User: A phenylalanine stands out on a strand of my target, a DUF2188 domain-containing protein from an unclassified Cupriavidus. How does my nanobody meet that site?

Target: MTCKANVHVIPHGKGWDVRQDGAAGARFHYDTMEDAIKAGTALAEREKVELMVHGMNGQLRFSSNMKH

Starting nanobody: QVKLQESGGGLVQPGESLTLSCAVSVRIFSSSTLGWYRQAPGKQREMVASISPGGFILYLDSVKGRFTVSRDNTKNTVKLQMNSLKPEDTAIYYCNAAAEEYGPLEFYWGQGTQVTVSS

Structure prediction before any mutation:
């Protein structure tokens, strides 16, 4: 059983949320996907968890290397 | 002066492998997120893979498991190992560096290398 709180970049409203599994809301909100990816990457790297980036239709578009 | 120089493109059969390599100017190499983008005819350029200065890697979902990005800090190169190539991987592949060394985030691009997978 893993308890890792992975990071997601998800469209929300007119921008993009950075959310973590298990959190009630967004950690961050950005106007652009690029800024959200930068922030999500920094968070995931710091906490040693994975990053999933979702497109406008909700489909997984990018994901980090899952080496664990 | 900032330069990115790709190599390793070519014509291959489905299922074969290629390794792309990109030499990146020493000034920006260690502090940049490095990556590979591709553009197929009639399509928009899309990110294929990126690797942060700390080694954090993202892949386009459709290439995950087949492509591997890596960086060699001693040779200032970023590589893309492309295995199990498919006709839909045919595109011009561009090396990219995203650097904040000169203020706001700056993107630097190589000239591109053609990868063609015959059908």
């Amino acid at each position: 059983m893993t308890c890792k709180a992975n990071v997601h970049v998800i469209p929300h409203g007119k921008g993009w949320d950075v959310r973590q599994d298990g959190a009630a809301g967004a950690r961050f909100h950005y106007d652009t996907m690029e800024d959200a990816i930068k922030a999500g990457t920094a968070l995931a790297e710091r906490e040693k968890v994975e990053l999933m980036v979702h497109g406008m239709n909700g489909q997984l578009r990018f994901s980090s290397n899952m080496k664990h | 002066q900032v330069k990115l120089q790709e190599s390793g493109g070519g014509l291959v059969q489905p299922g074969e492998s290629l390794t792309l390599s990109c030499a990146v100017s020493v000034r920006i190499f260690s502090s940049s997120t490095l990556g590979w983008y591709r553009q197929a005819p009639g399509k928009q350029r899309e990110m294929v893979a990126s690797i942060s200065p700390g080694g954090f890697i993202l892949y386009l979902d459709s290439v995950k498991g087949r492509f591997t990005v890596s960086r060699d800090n001693t040779k200032n190169t970023v590589k893309l190992q492309m295995n199990s190539l498919k006709p839909e991987d045919t595109a011009i592949y561009y090396c990219n560096a995203a650097a904040e060394e000169y203020g706001p985030l700056e993107f630097y691009w190589g000239q591109g290398t053609q990868v063609t997978v015959s059908s």

Expert: Numbering each chain sequentially, that is target F62, which lies against binder M47 and L60. The binder's CDR2 and adjoining framework pair backbone to backbone with target R61, S63 and N65, while side chains reach a helix carrying target K38, T41, A44 and E45. All structures and binding effects here are computed predictions, not measurements.

User: Binder F56 touches target T41, A44, E45, L51 and S64. True or false: relative to the start, F56P would favor binding.

Expert: False; it is predicted to disfavor binding strongly. No reliable pose emerges, probably because proline removes the aromatic ring and constrains the backbone.

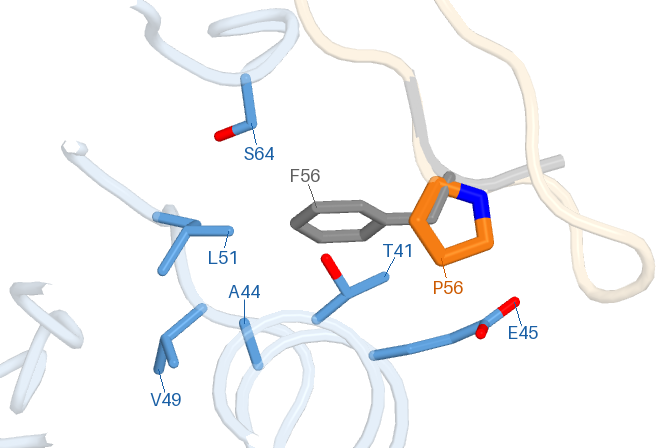
F56P overlaid on the earlier pose, old side chain gray and new orange, with target T41, A44, E45 and L51 in blue. Only one of the repeated predictions is pictured each time, with dashes for its possible hydrogen bonds; some don't hold up in repeat predictions, and the text doesn't count them.

User: Binder S52 hydrogen-bonds to target E45. Is S52D better, worse or a tie?

Expert: Far worse, by prediction, with no settled placement. Aspartate likely repels the glutamate.

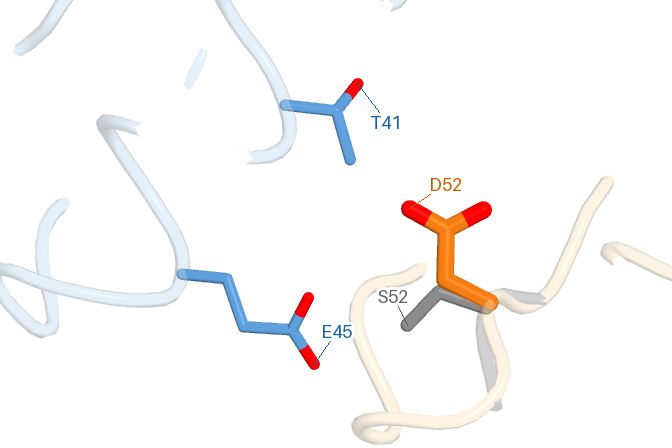
S52D overlaid on the earlier pose, beside target T41 and E45.

User: Binder I57 pairs with target N65's backbone, and binder L58 touches target L51, S63 and S64. If we make I57T and L58F, do we lose affinity?

Expert: Yes, predicted affinity falls sharply, and the pose is uncertain. Phenylalanine may crowd the strand, but either mutation could be responsible.

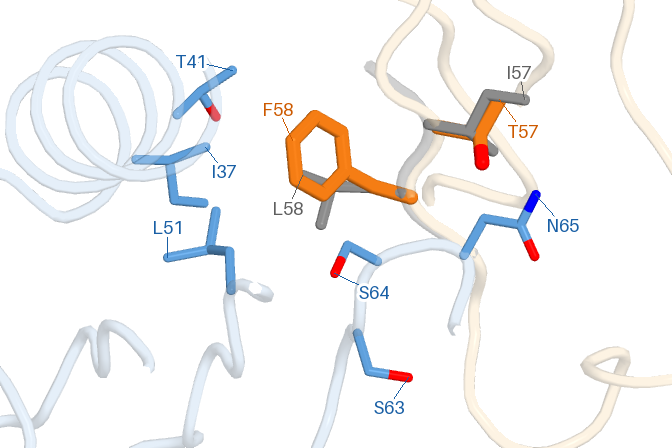
I57T and L58F overlaid on the earlier pose, near target L51, S63, S64 and N65.

User: Back to binder F56, between the target's helix and strands. Would swapping to F56Y improve our hit?

Expert: Yes, a large predicted improvement, making this the running best. The ring keeps its contacts, adds target M66, and gains hydrogen bonds to target S64 and the backbone of V49 and L51. Its hydroxyl probably satisfies polar groups within the pocket. Binder D61 also settles against target R61.

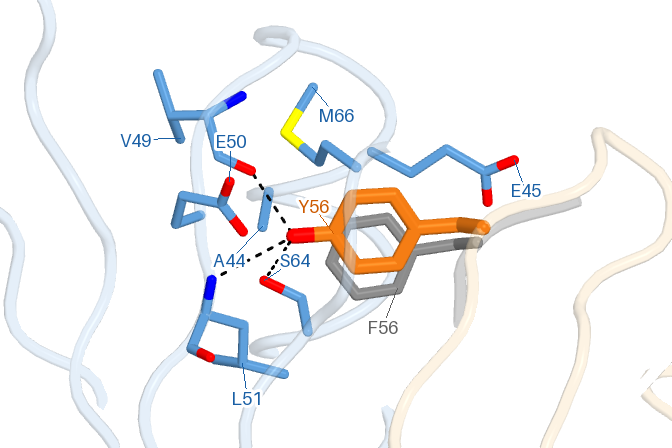
F56Y among target V49, L51, S64 and M66.

User: True or false: Y56R, replacing that hydrogen-bonded ring, would favor binding.

Expert: False; modelled binding is much weaker, without a dependable pose. Flexible, charged arginine presumably suits this partly hydrophobic pocket poorly.

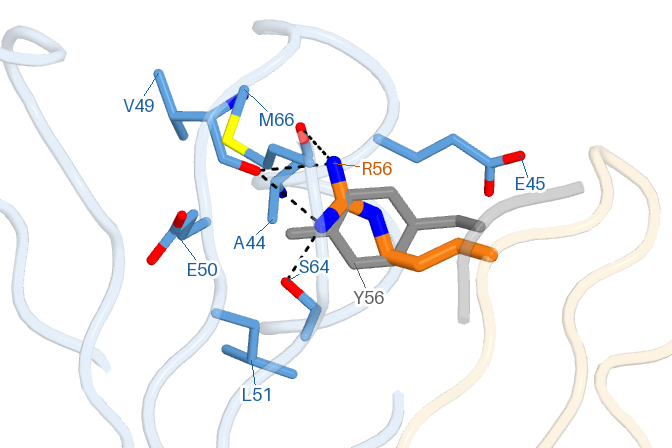
Y56R among target E45, V49, L51 and S64.

User: Binder L58 now rests on target L51, F62, S63 and S64. Tag L58N as better, worse or tie.

Expert: Much worse in the prediction, and no clear arrangement emerges. Asparagine is similar in size but polar, suggesting that hydrophobic packing matters here.

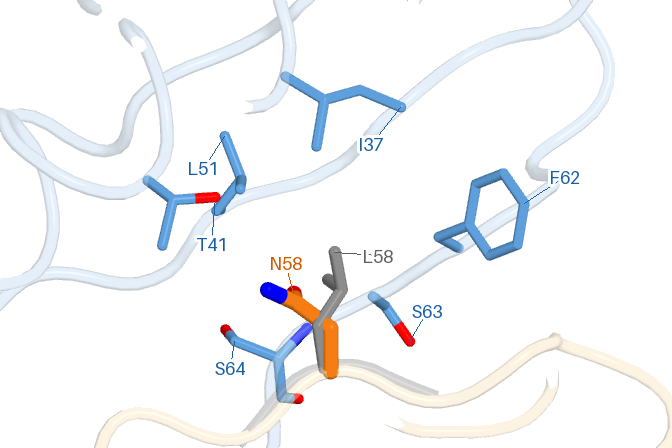
L58N overlaid on the earlier pose, against target L51, F62, S63 and S64.

User: Binder Y56 fills the pocket, and L105 in CDR3 leans on target K38. Do Y56N and L105D together cost affinity?

Expert: Yes, expected affinity drops steeply, leaving the pose unresolved. Losing the ring is a plausible cause, though this round doesn't isolate it.

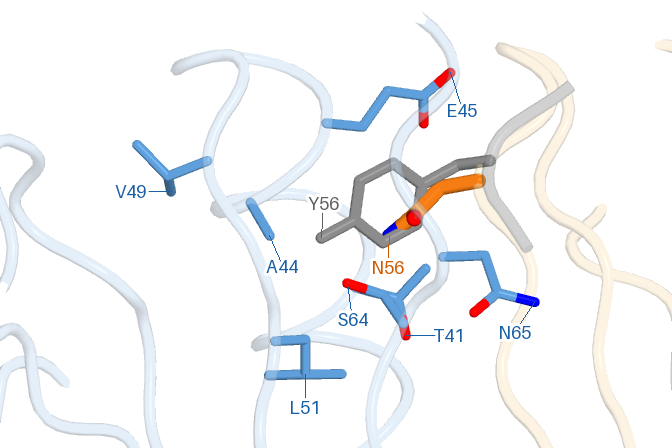
Y56N among target T41, A44, E45 and L51.

User: Binder S31 in CDR1 has no steady contact, while I57 bonds to target N65's backbone. Would S31V with I57Q improve on the running best?

Expert: Yes, a predicted improvement, and both carry forward. V31 still makes no lasting contact and Q57 keeps the backbone bond, so the contacts don't explain the gain or credit either mutation.

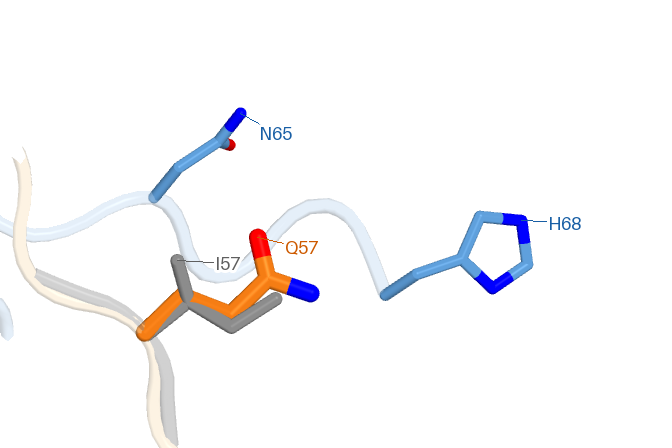
I57Q beside target N65 and H68.

User: Binder A98 in CDR3 has no regular target partner. True or false: A98L would favor binding.

Expert: False; it is predicted to disfavor binding. Leucine grazes target K38, and binder E100 loses its salt bridge to that lysine, which may explain the decline.

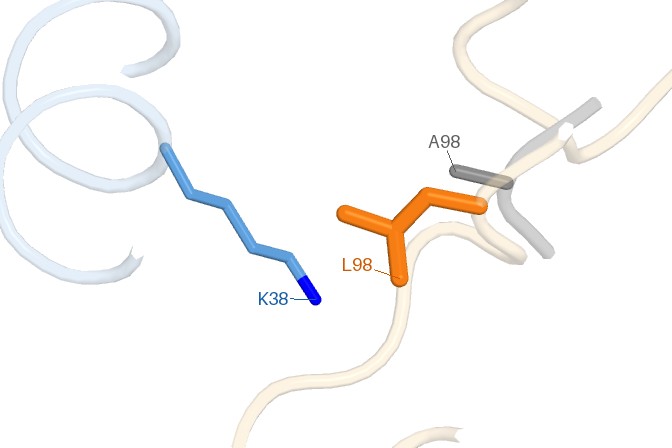
A98L beside target K38.

User: Y56W replaces the binder tyrosine bonded to target V49, L51 and S64. Better, worse or tie?

Expert: Far worse, as computed, with no trustworthy pose. Tryptophan is probably too bulky, and it lacks the hydroxyl.

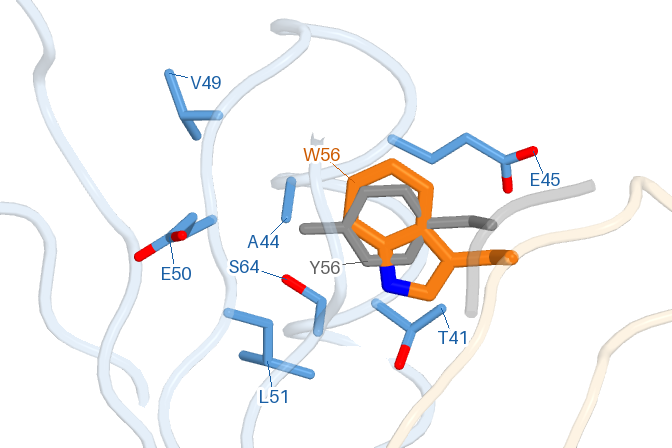
Y56W among target A44, V49, L51 and S64.

User: Neither binder T33 in CDR1 nor A98 steadily touches the target. If we combine T33L and A98L, do we lose affinity?

Expert: No, predicted affinity is about the same, and neither is adopted. Both leucines meet target K38, binder L58 adds target I37 and V53, and binder L105 adds target D35. However, binder D61 stops packing against target L60 and R61. T33L apparently offsets the cost of A98L.

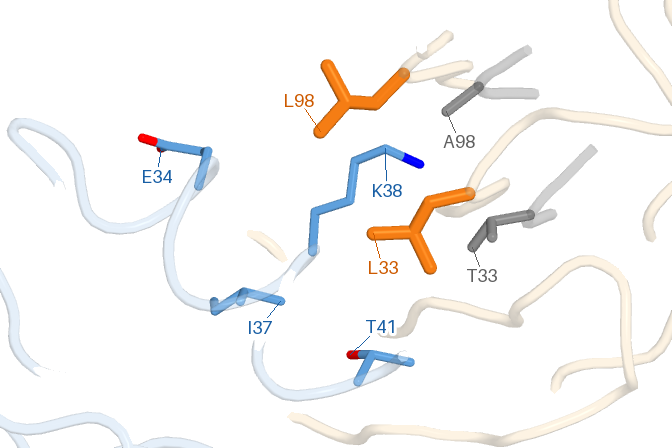
T33L and A98L near target E34, I37, K38 and T41.

User: Would L58Y, replacing the binder leucine over target L51 and F62, improve our hit?

Expert: No, a major predicted setback. The binder cannot be placed reliably, perhaps because the ring overfills the space.

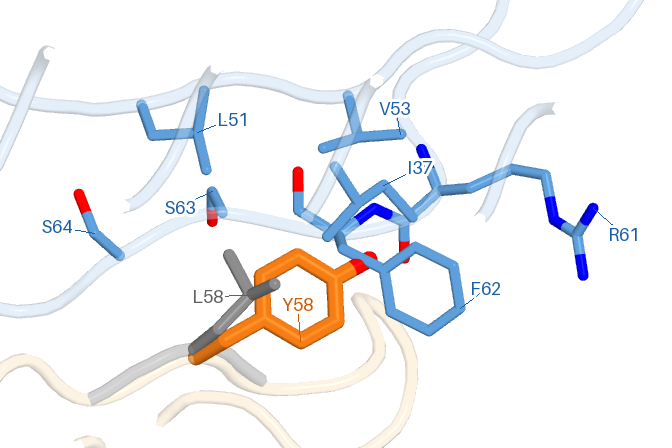
L58Y overlaid on the earlier pose, near target I37, L51, V53 and F62.

User: Binder Y56 occupies the pocket, while Y59 pairs with target S63 and touches N65. True or false: Y56L with Y59I would favor binding.

Expert: False; computed binding is far weaker. L56 gains a backbone hydrogen bond to target E45 but loses tyrosine's hydrogen bonds and its contacts with A44 and M66. I59 keeps the pairing but leaves N65, and binder L58 adds target V53. An underfilled pocket may be responsible, though both mutations could contribute.

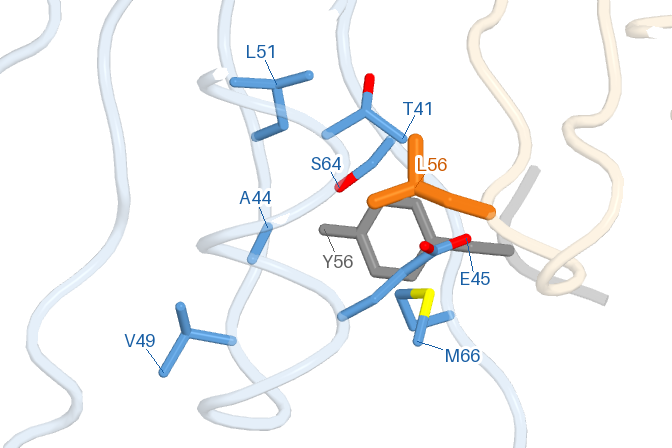
Y56L among target T41, E45, L51 and S64.

User: Binder G55 only brushes target E45. How would you tag G55E?

Expert: A predicted tie, so glycine stays. Glutamate also just skims E45, and may point away from it.

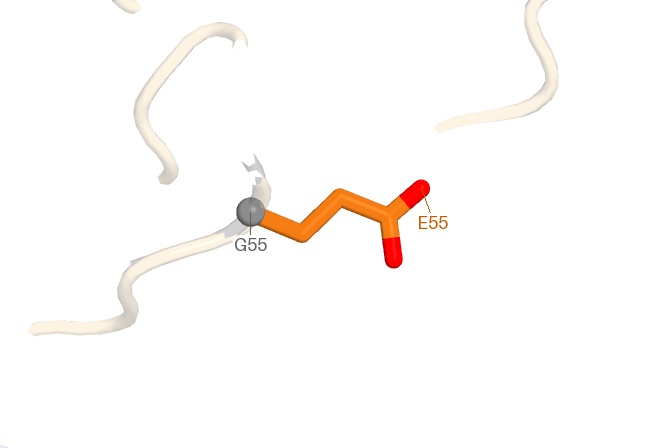
G55E, with no target residue close enough to draw.

User: Binder F107 in CDR3 makes no consistent target contact. If we make F107S, do we lose affinity?

Expert: No, we are predicted to gain it, and S107 joins the running best. Serine has no steady contact either, so the interface offers no explanation.

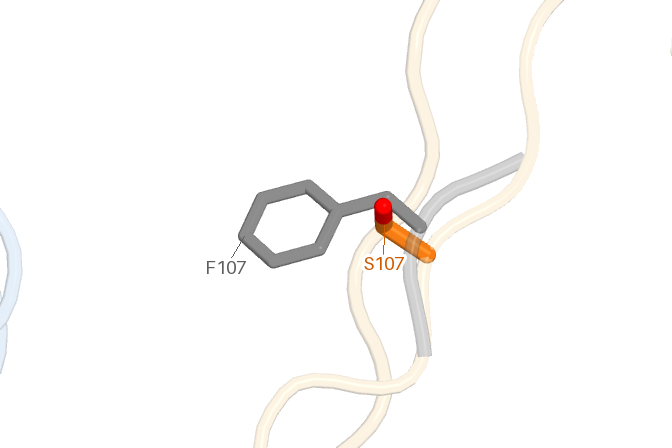
F107S, with no target residue within drawing range.

User: Binder Q57 pairs with target N65, and binder L58 covers target L51, F62, S63 and S64. Would switching to Q57R with L58T improve our hit?

Expert: No, a large setback in modelled binding. R57 keeps the backbone bond and binder K64 gains contact with N65, but T58 touches only target S64. That lost packing is the likelier cause, although arginine's effect isn't separated.

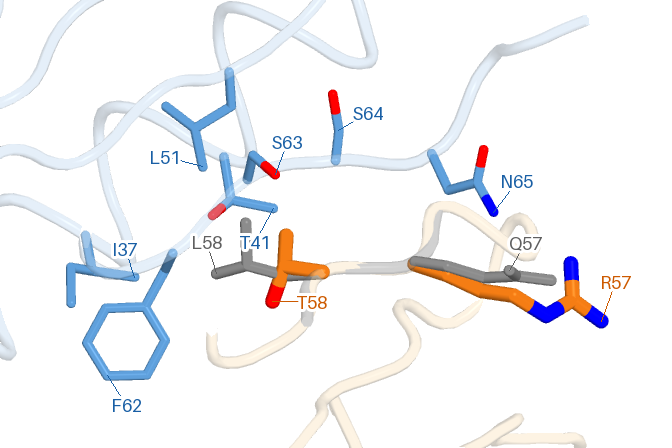
Q57R and L58T near target L51, F62, S64 and N65.

User: Binder L105 now only grazes target K38. True or false: L105N would favor binding.

Expert: False; predicted binding is essentially unaffected, so leucine stays. Asparagine touches K38 just as lightly, suggesting this contact contributes little.

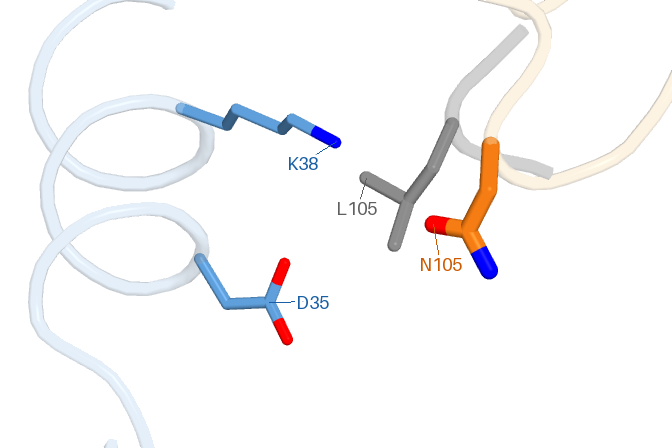
L105N near target D35 and K38.

User: Which design comes out best overall?

Expert: The one carrying S31V, F56Y, I57Q and F107S, which has a confidently modelled interface and is predicted to bind far better than the start.

Final nanobody: QVKLQESGGGLVQPGESLTLSCAVSVRIFSVSTLGWYRQAPGKQREMVASISPGGYQLYLDSVKGRFTVSRDNTKNTVKLQMNSLKPEDTAIYYCNAAAEEYGPLESYWGQGTQVTVSS

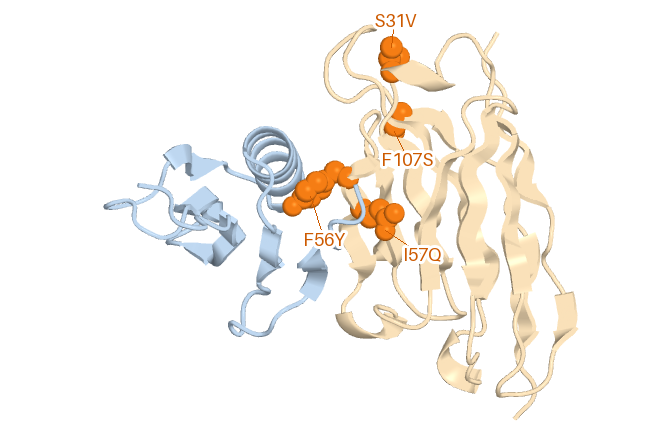
The final complex, target pale blue and binder pale orange, with side chains that differ from the start as orange spheres.

User: What does this target want from a binder?

Expert: The predictions favor backbone pairing from binder positions 57, 59 and 61 to target N65, S63 and R61, with two closely fitted side chains alongside. Binder position 56 does best with tyrosine, whose ring packs between helix and strands while its hydroxyl can reach the target backbone. Position 58 favors leucine, a medium-sized hydrophobe over target L51 and F62. Small, neutral binder S52 suits target E45. Binder M47 and L60 against target F62, and binder K64 bonded to target S63 and S64, complete the interface but are never varied.

The predictions argue against proline, arginine or tryptophan at 56, asparagine or tyrosine at 58, and aspartate at 52. Smaller side chains at 56 and 58 also fare badly, though only tested alongside other mutations, and leucine at 98 hurts on its own. Peripheral positions 55 and 105 tolerate the polar replacements tried, so there appears to be more freedom at the rim than around binder Y56 and L58.